# Reading an interface: a minibinder against a bacterial UPF0301 protein

Let's start with a 72-residue minibinder that lays its β-sheet against our target, the bacterial UPF0301 protein DBW59_00230. Every structure and binding effect here is computed, and none is measured.

The target: MNSLKNKLLVAMPNMTDPYFAESVVLLCEDSDDGVLGLIINKPISQMKVVGAGLKNKFFKDLISESEKIYFGGPVMLHEACVLSEKDNSNILFDISEKIKLSNDLDLIQKILFDDKDPKNTKLIFGHAAWDSDQLQNEIKRGDWLIYNNTEHIFNTSPKLIWGSLIKSFGLDQLNITGVGGVS

The starting design: MTKEEAIKEEIEEFKKETGVDLDDIPFDSPDEAYAIYTKDGKTYAVIFSVFTVKDEDGEKLYIVFYVITELN

Computed backbone of the complex, before any changes:
């Protein structure tokens, strides 16, 4: 199987995992040492997040109302990265020619303190990780669909991405009929 | 505000939101803690996160938040 880097994992409707149900995961790295992914459709506000720190009103508004801060997964939730289409000077990964990942603290601070939502940018806390065999087993048993186009990351409202992709696979009626495994 | 004060505020906010007292939860690292709790017959996980940045004046800010999810 070719590398799954720069592809979307789309959680099957019968997925009940507490972090990954109805999730869409961008795979950022896929090697023999493991697979790194970022959930791209779950703003932190949907994860029952309460902002704190110093100027409480500003951060509470930012976390509760912004679509720029995301839960990327449960691993290392205290670490942040920036997913964007911009060519930033301190890039951690080139996921594709269009999609960049950075952990530059100056960039993160600019995003946190800029009161405008930057275009085509997501600030993501935490990540998902698999060993190579674990992900292949999950795909084999039907936990994930693979979607090759990443346009939804920035071009679709996060609350609509999963449903749109499920519909594109013809699976949007599973809850009506109760038939699993249809693709 | 100190890091410890910021953490206490978010633990208290968690208690307001959930009714669950987590005052004894040890942070597994200086910046993250994980706990499992039950409420109304359901099991939940919570992850507390502390992210440190500097404000426009160069002073440390502690962004403390938590994420709750229901376990199966």
């Amino acid at each position: 199987m070719n590398s799954l880097k720069n592809k979307l994992l789309v959680a099957m409707p019968n997925m009940t995992d507490p972090y990954f149900a109805e999730s869409v995961v961008l795979l950022c790295e896929d090697s023999d040492d493991g697979v790194l992914g970022l959930i791209i459709n779950k703003p932190i506000s949907q994860m029952k997040v309460v902002g704190a720190g110093l100027k409480n009103k500003f951060f509470k508004d930012l976390i509760s109302e912004s679509e720029k801060i995301y839960f990327g997964g449960p691993v290392m939730l205290h670490e942040a990265c920036v997913l964007s289409e911009k060519d930033n000077s301190n890039i951690l990964f080139d996921i594709s020619e269009k999609i960049k990942l950075s952990n530059d603290l100056d960039l993160i601070q600019k995003i946190l303190f800029d009161d405008k939502d930057p275009k085509n940018t997501k600030l993501i806390f935490g990540h998902a990780a698999w060993d190579s065999d674990q992900l292949q087993n999950e795909i084999k048993r039907g936990d994930w669909l693979i979607y090759n186009n990443t346009e939804h990351i920035f071009n679709t409202s996060p609350k609509l991405i999963w449903g749109s992709l499920i519909k594109s696979f013809g699976l949007d009626q599973l809850n009506i009929t109760g038939v699993g495994g249809v693709s | 505000m100190t890091k410890e004060e910021a953490i206490k505020e978010e633990i208290e906010e968690f208690k307001k939101e959930t009714g669950v007292d987590l005052d004894d939860i040890p942070f597994d690292s200086p910046d993250e803690a994980y706990a499992i709790y039950t409420k109304d017959g359901k099991t939940y996980a919570v992850i507390f996160s502390v992210f440190t940045v500097k404000d426009e004046d160069g002073e440390k800010l502690y962004i403390v938040f938590y994420v709750i999810t229901e376990l199966n």

The binder's second and third strands cover a hydrophobic patch including target Leu77, Phe113 and Phe125, while its first helix reaches target Lys48. Each step mutates the best design so far, the parent sequence. Mutated residues are always the binder's, and the partners they touch are the target's.

## Step 1: p.Glu32Leu, p.Val67Lys

Glu32, in the first strand, hydrogen-bonds to His78 and the Leu77–His78 backbone. Val67, in the third, rests on Met47 and Leu77. With these mutations, the predicted association deteriorates sharply. No reliable pose emerges. Leucine's side chain cannot hydrogen-bond, and lysine brings charge to a greasy spot, so either could be responsible.

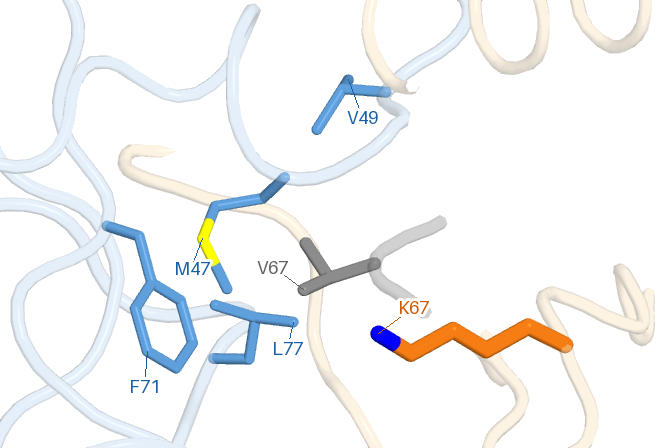
p.Val67Lys, overlaid on the parent's pose, with the old side chain gray, the new one orange, and target Met47, Val49, Phe71 and Leu77 blue. The close-ups each come from a single predicted structure, whose polar contacts are dashed; the text goes by what most predictions agree on, which may be fewer bonds.

## Step 2: p.Glu17Asp, p.Ile63Glu

Helical Glu17 forms a salt bridge with Lys48, and third-strand Ile63 touches Phe59 and Leu112. In this variant, the predicted bond with the target is far weaker. Its placement is uncertain. Burying glutamate is probably costly, and the shorter aspartate may struggle to reach the lysine.

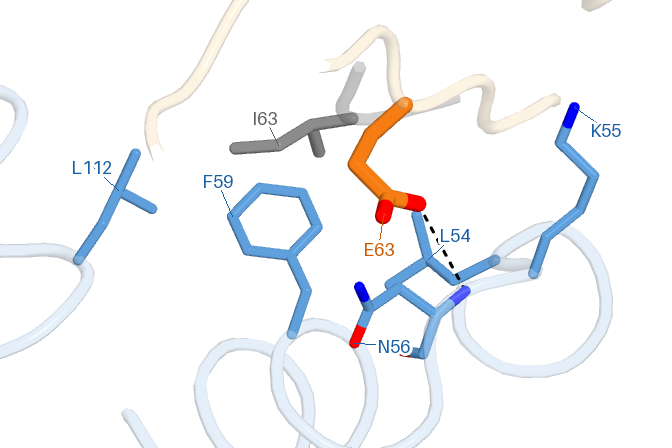
p.Ile63Glu beside target Phe59 and Leu112.

## Step 3: p.Glu9Leu, p.Val64Ala

Helical Glu9 has no steady partner, while third-strand Val64 pairs backbones with Ala52. Here's the takeaway: predicted binding improves, and both mutations carry forward. The pose shifts, with Leu9 meeting Phe59 and Ala64 pairing with Lys48 instead. The new hydrophobic contact may help, though we can't separate it from the strand's realignment.

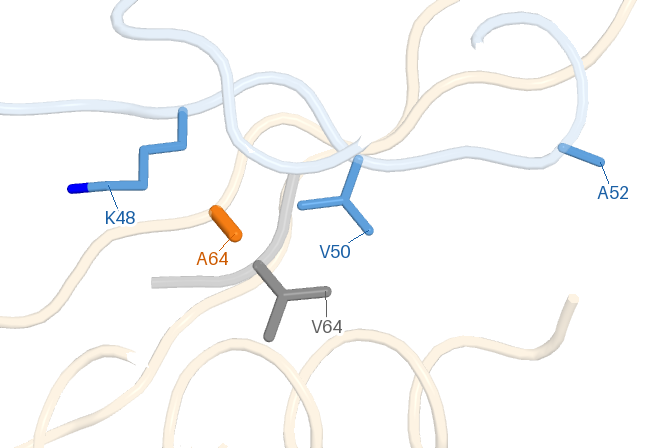
p.Val64Ala near target Lys48, Val50 and Ala52.

## Step 4: p.Glu17Gln, p.Phe65Leu, p.Glu70Ala

Glu17 now engages Gln46 and Lys48. On the third strand, Phe65 nestles among Ile44, Met47, Leu77 and Phe125, and Glu70 grazes Pro18. The expected effect on affinity is strongly detrimental. Gln17 has no steady partner, Leu65 trades Leu77 for Val49, and Ala70 changes little. Nearby hydrogen bonds to the Leu77–His78 backbone also go. Lost charge and an underfilled pocket are both plausible causes.

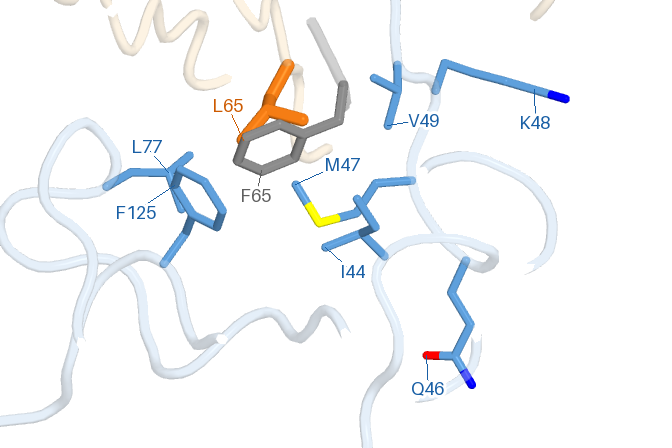
p.Phe65Leu among target Ile44, Met47, Leu77 and Phe125.

## Step 5: p.Glu17Lys, p.Phe51Val

Glu17 pairs with Lys48, while second-strand Phe51 fills a pocket of Ala80, Leu105, Ile108, Leu112 and Phe125. These mutations are predicted to be highly unfavorable for binding. No dependable pose remains. Lysine likely repels Lys48, and valine would leave much of the pocket empty.

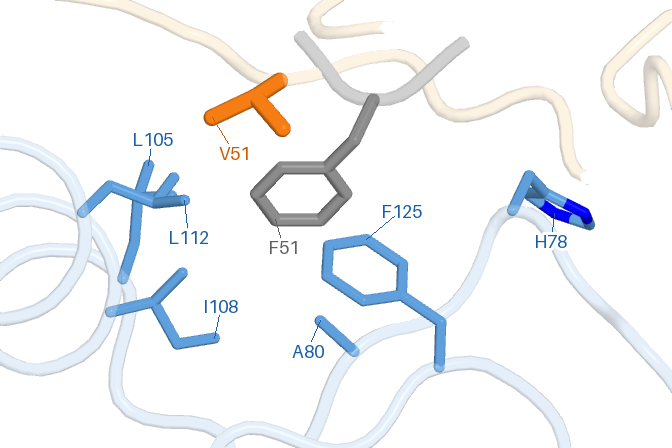
p.Phe51Val facing target Leu105, Ile108, Leu112 and Phe125.

## Step 6: p.Glu32Leu, p.Tyr62Phe, p.Ala64Val

Glu32 grips Leu77 and His78, while Tyr62 and Ala64 pair backbones with Val50 and Lys48. Put simply, this variant is predicted to stick far less tightly. It cannot be placed with confidence. The two third-strand mutations can keep their backbone bonds, so suspicion falls on losing Glu32, as in step 1.

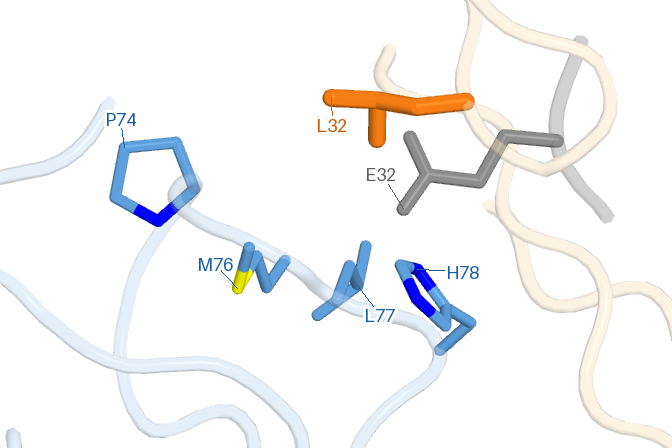
p.Glu32Leu beside target Leu77 and His78.

## Step 7: p.Leu9Asp, p.Glu13Arg, p.Phe65Leu

Leu9 touches Phe59, helical Glu13 lies against Lys48 and Phe59, and Phe65 occupies its hydrophobic pocket. With these mutations, the modelled association deteriorates severely. The pose is unresolved. Aspartate suits an aromatic partner poorly, arginine may repel Lys48, and leucine again shrinks an anchor.

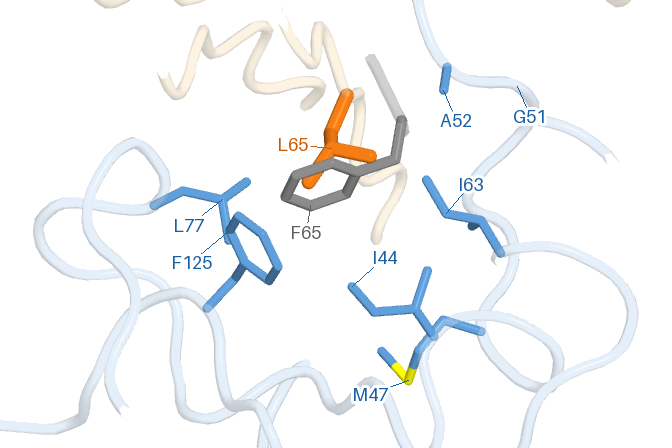
p.Phe65Leu near target Ile44, Met47, Leu77 and Phe125.

## Step 8: p.Glu10Lys, p.Ser49Pro

Helical Glu10 only brushes Lys48 and Phe59. Second-strand Ser49 hydrogen-bonds to the Leu77–His78 backbone. In this variant, the computed bond is much weaker than in the parent sequence. The binder sits differently, with Pro49 on Phe125 and Lys10 grazing Gly53. Proline may distort the strand, and added positive charge near Lys48 could contribute.

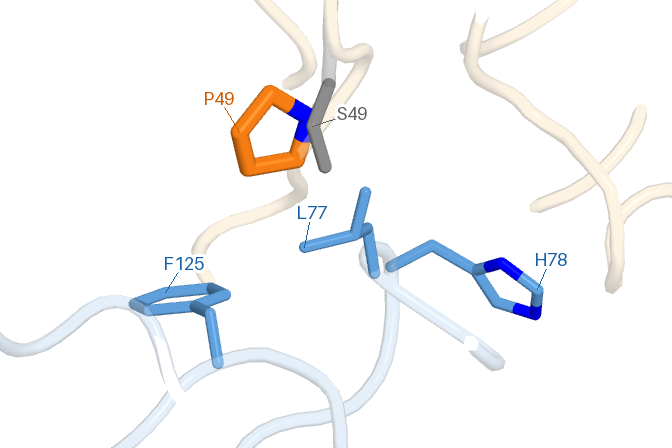
p.Ser49Pro with target Leu77, His78 and Phe125.

## Step 9: p.Leu61Ile, p.Ile63Leu

On the third strand, Leu61 touches Val49, and Ile63 touches Met47, Leu62 and Phe113. The takeaway: predicted binding deteriorates. Ile61 now meets Gly53 and Phe113, and Leu63 meets Phe59 and Leu112. These swaps only move a branch, so shape seems to matter alongside hydrophobicity.

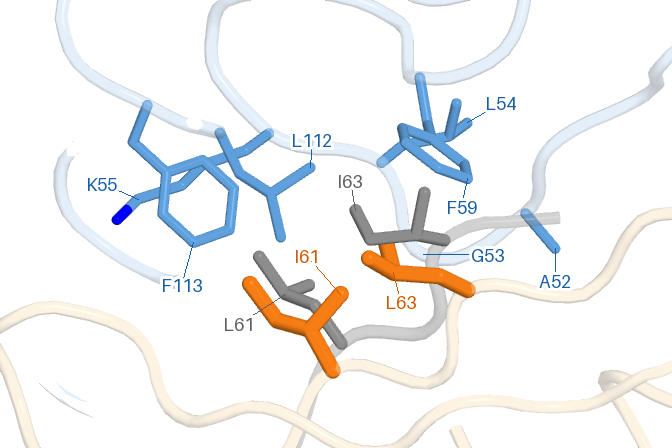
p.Leu61Ile and p.Ile63Leu near target Gly53, Phe59, Leu112 and Phe113.

## Step 10: p.Ile47Gln, p.Ala64Val, p.Thr69Val

Second-strand Ile47 lies on Pro74 and Leu77, Ala64 pairs with Lys48, and third-strand Thr69 touches Pro18 and Tyr19. The expected effect on affinity is beneficial, and all three mutations stay. Gln47 hydrogen-bonds to the Pro74 backbone while still touching Leu77. The restored Val64 keeps the new pairing and adds packing against Lys48, and Val69 offers a less polar face to the same partners. Any of these may help.

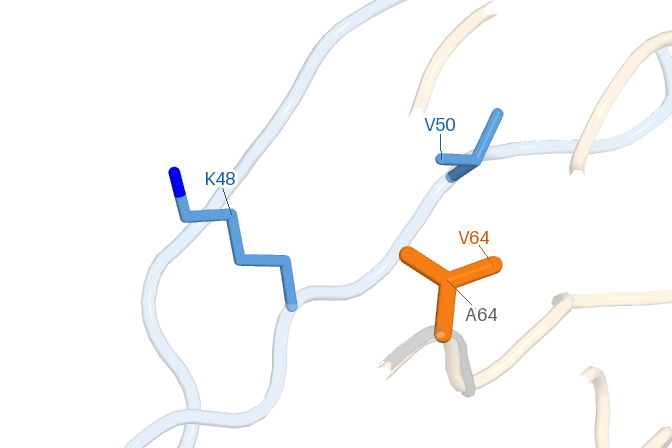
p.Ala64Val beside target Lys48 and Val50.

## Step 11: p.Lys60Asn, p.Ile63Val

Third-strand Lys60 skims Gly51 and Ala52, while Ile63 contacts Met47, Val49, Leu62 and Phe113. The pair is predicted to be roughly neutral for binding, so the parent sequence stays. Asn60 remains peripheral, and Val63 touches Met47, Leu62 and Leu112. Valine retains isoleucine's β-branching, which may explain the tolerance.

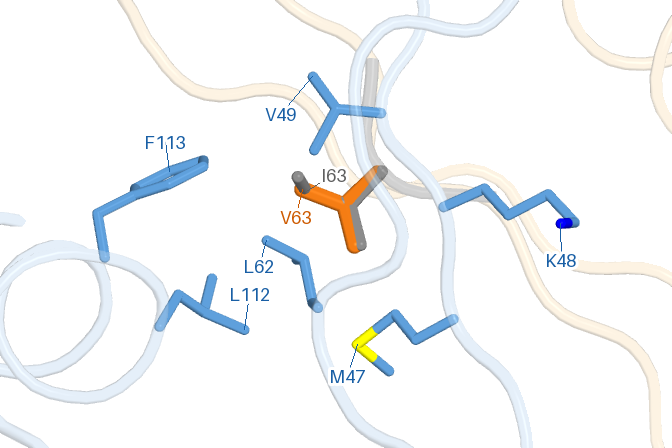
p.Ile63Val among target Met47, Leu62, Leu112 and Phe113.

## Step 12: p.Ser49Ala, p.Val53Tyr, p.Ile63Val

Ser49 bonds to the Leu77–His78 backbone, second-strand Val53 touches Gln109 and Phe113, and Ile63 sits in its hydrophobic cluster. Put simply, this binder is expected to stick less tightly. Ala49 packs against Leu77 and His78, and Tyr53 keeps valine's partners. But the pose shifts, Val63 touches only Phe59, and the backbone pairing with Lys48 and Val50 disappears. Tyrosine's bulk may be responsible.

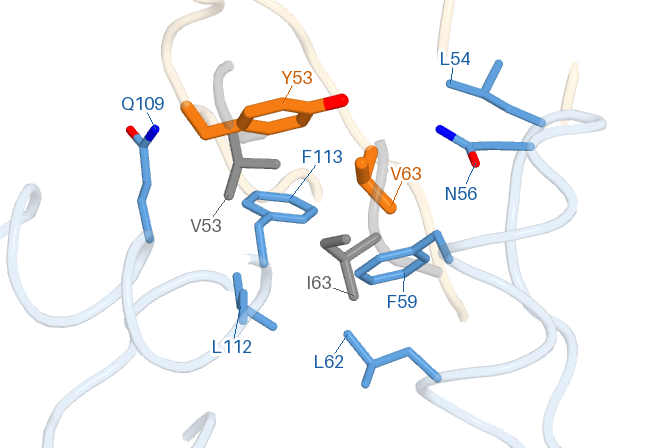
p.Val53Tyr and p.Ile63Val near target Phe59, Gln109 and Phe113.

## Step 13: p.Glu10Leu, p.Tyr62Phe

Glu10 barely reaches Phe59, and Tyr62 pairs backbones with Val50. With these mutations, the predicted association seems to deteriorate. Phe62 keeps that pairing and also leans on Val50, while Leu10 finds no steady partner. The contacts don't explain the loss, though removing an acid near Lys48 might matter.

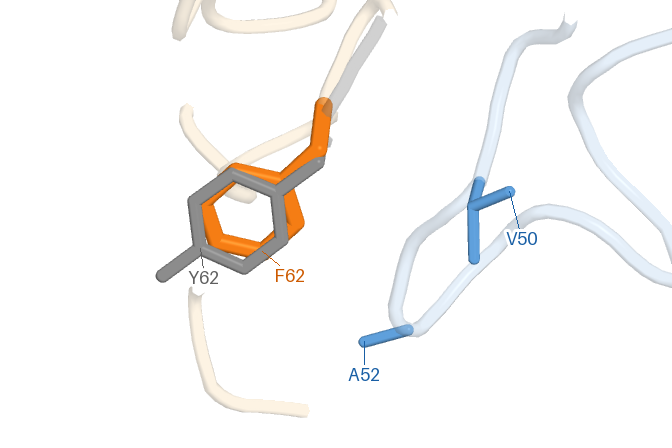
p.Tyr62Phe beside target Val50 and Ala52.

## Step 14: p.Met1Gly, p.Tyr34Ile, p.Lys54Ser

Terminal Met1 touches Val50 and Lys57, first-strand Tyr34 grazes Tyr19, and the second-strand Lys54 backbone bonds to Gln109. In this variant, the predicted bond with the target is weaker. Gly1 and Ile34 have no steady contacts, Ser54 loses the hydrogen bond, and third-strand packing rearranges. Small losses may add up despite some new contacts elsewhere.

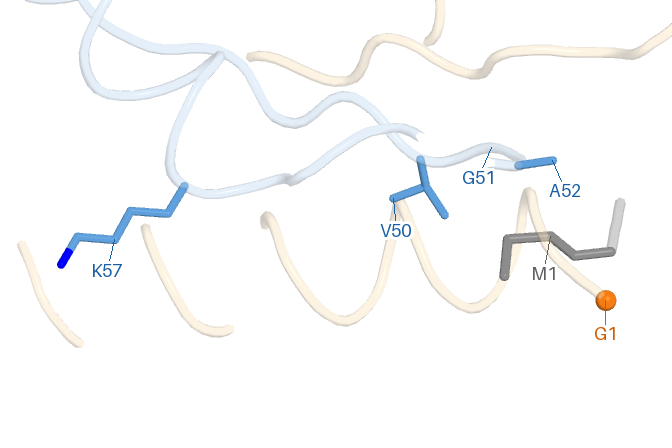
p.Met1Gly near target Val50 and Lys57.

## Step 15: p.Ser49Ala, p.Tyr62Phe

Ser49 hydrogen-bonds to the Leu77–His78 backbone, and Tyr62 pairs with Val50. Here's the takeaway: predicted binding improves, and we keep both mutations. Ala49 packs against Leu77 and His78, Phe62 preserves the pairing, and binder Glu10 gains a salt bridge with Lys48. Serine's hydrogen bonds appear dispensable. Each mutation appeared earlier in weaker variants, so its companions there may have been the problem.

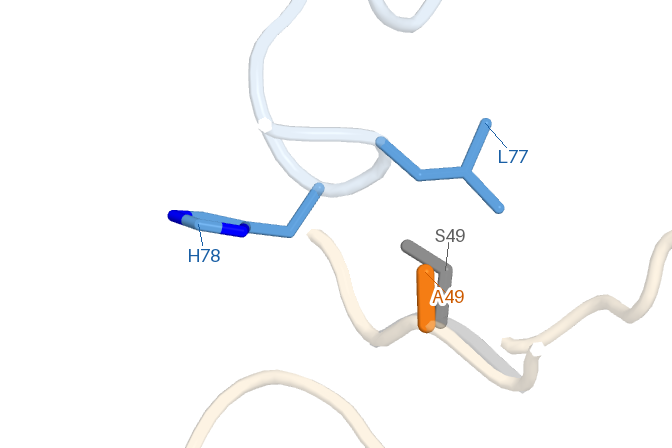
p.Ser49Ala against target Leu77 and His78.

## Step 16: p.Asp31Glu, p.Val53Tyr

Loop residue Asp31 touches His78, and Val53 touches Gln109 and Phe113. The expected effect on affinity is detrimental. Both replacements keep those partners, but binder Val67 loses Leu77. As in step 12, tyrosine may be too bulky, although it is never tested alone.

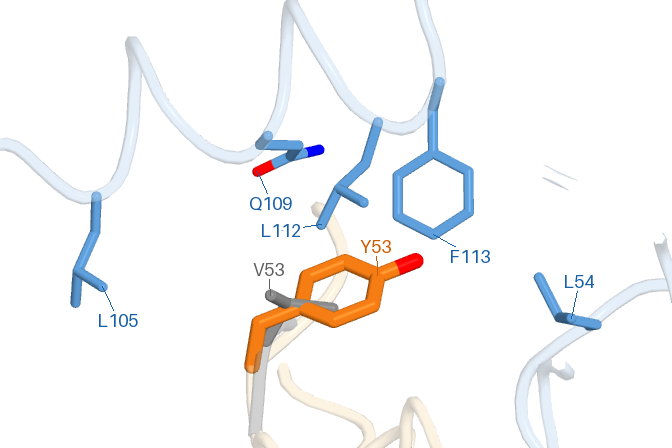
p.Val53Tyr near target Gln109 and Phe113.

## What this target wants

The best design comes from step 15, with a confidently modelled interface and far better predicted binding than the start. It carries p.Glu9Leu, p.Ile47Gln, p.Ser49Ala, p.Tyr62Phe and p.Thr69Val.

Its sequence: MTKEEAIKLEIEEFKKETGVDLDDIPFDSPDEAYAIYTKDGKTYAVQFAVFTVKDEDGEKLFIVFYVIVELN

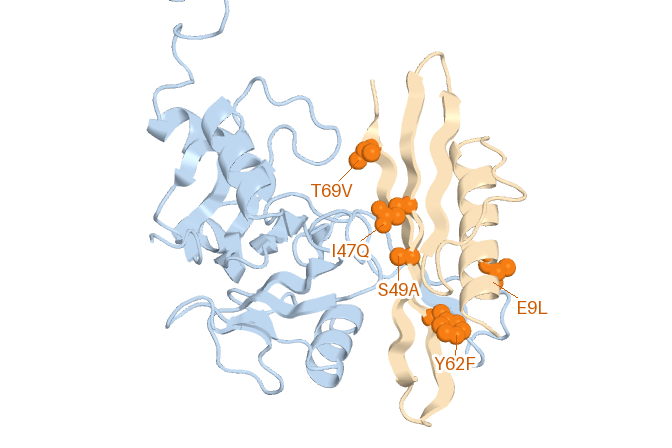
The final complex, with the target pale blue, the binder pale orange, and side chains that differ from the start as orange spheres.

Mutations always came in groups, so individual roles are inferred. The predictions favor large aromatic anchors at binder positions 51 and 65, both reaching target Phe125. Around them, they favor leucine at 9 and 61, isoleucine or valine at 63, valine at 53, 67 and 69, and a small alanine at 49. Binder Phe62 and Val64 pair backbones with target Val50 and Lys48.

On the polar side, they favor binder Glu32 bonding to target Leu77 and His78, binder Gln47 reaching the target's Pro74 backbone, and glutamates at 10, 13 and 17 facing target Lys48. They disfavor positive charge on that helix face, any charge at 63 or 67, smaller anchors, proline at 49 and tyrosine at 53.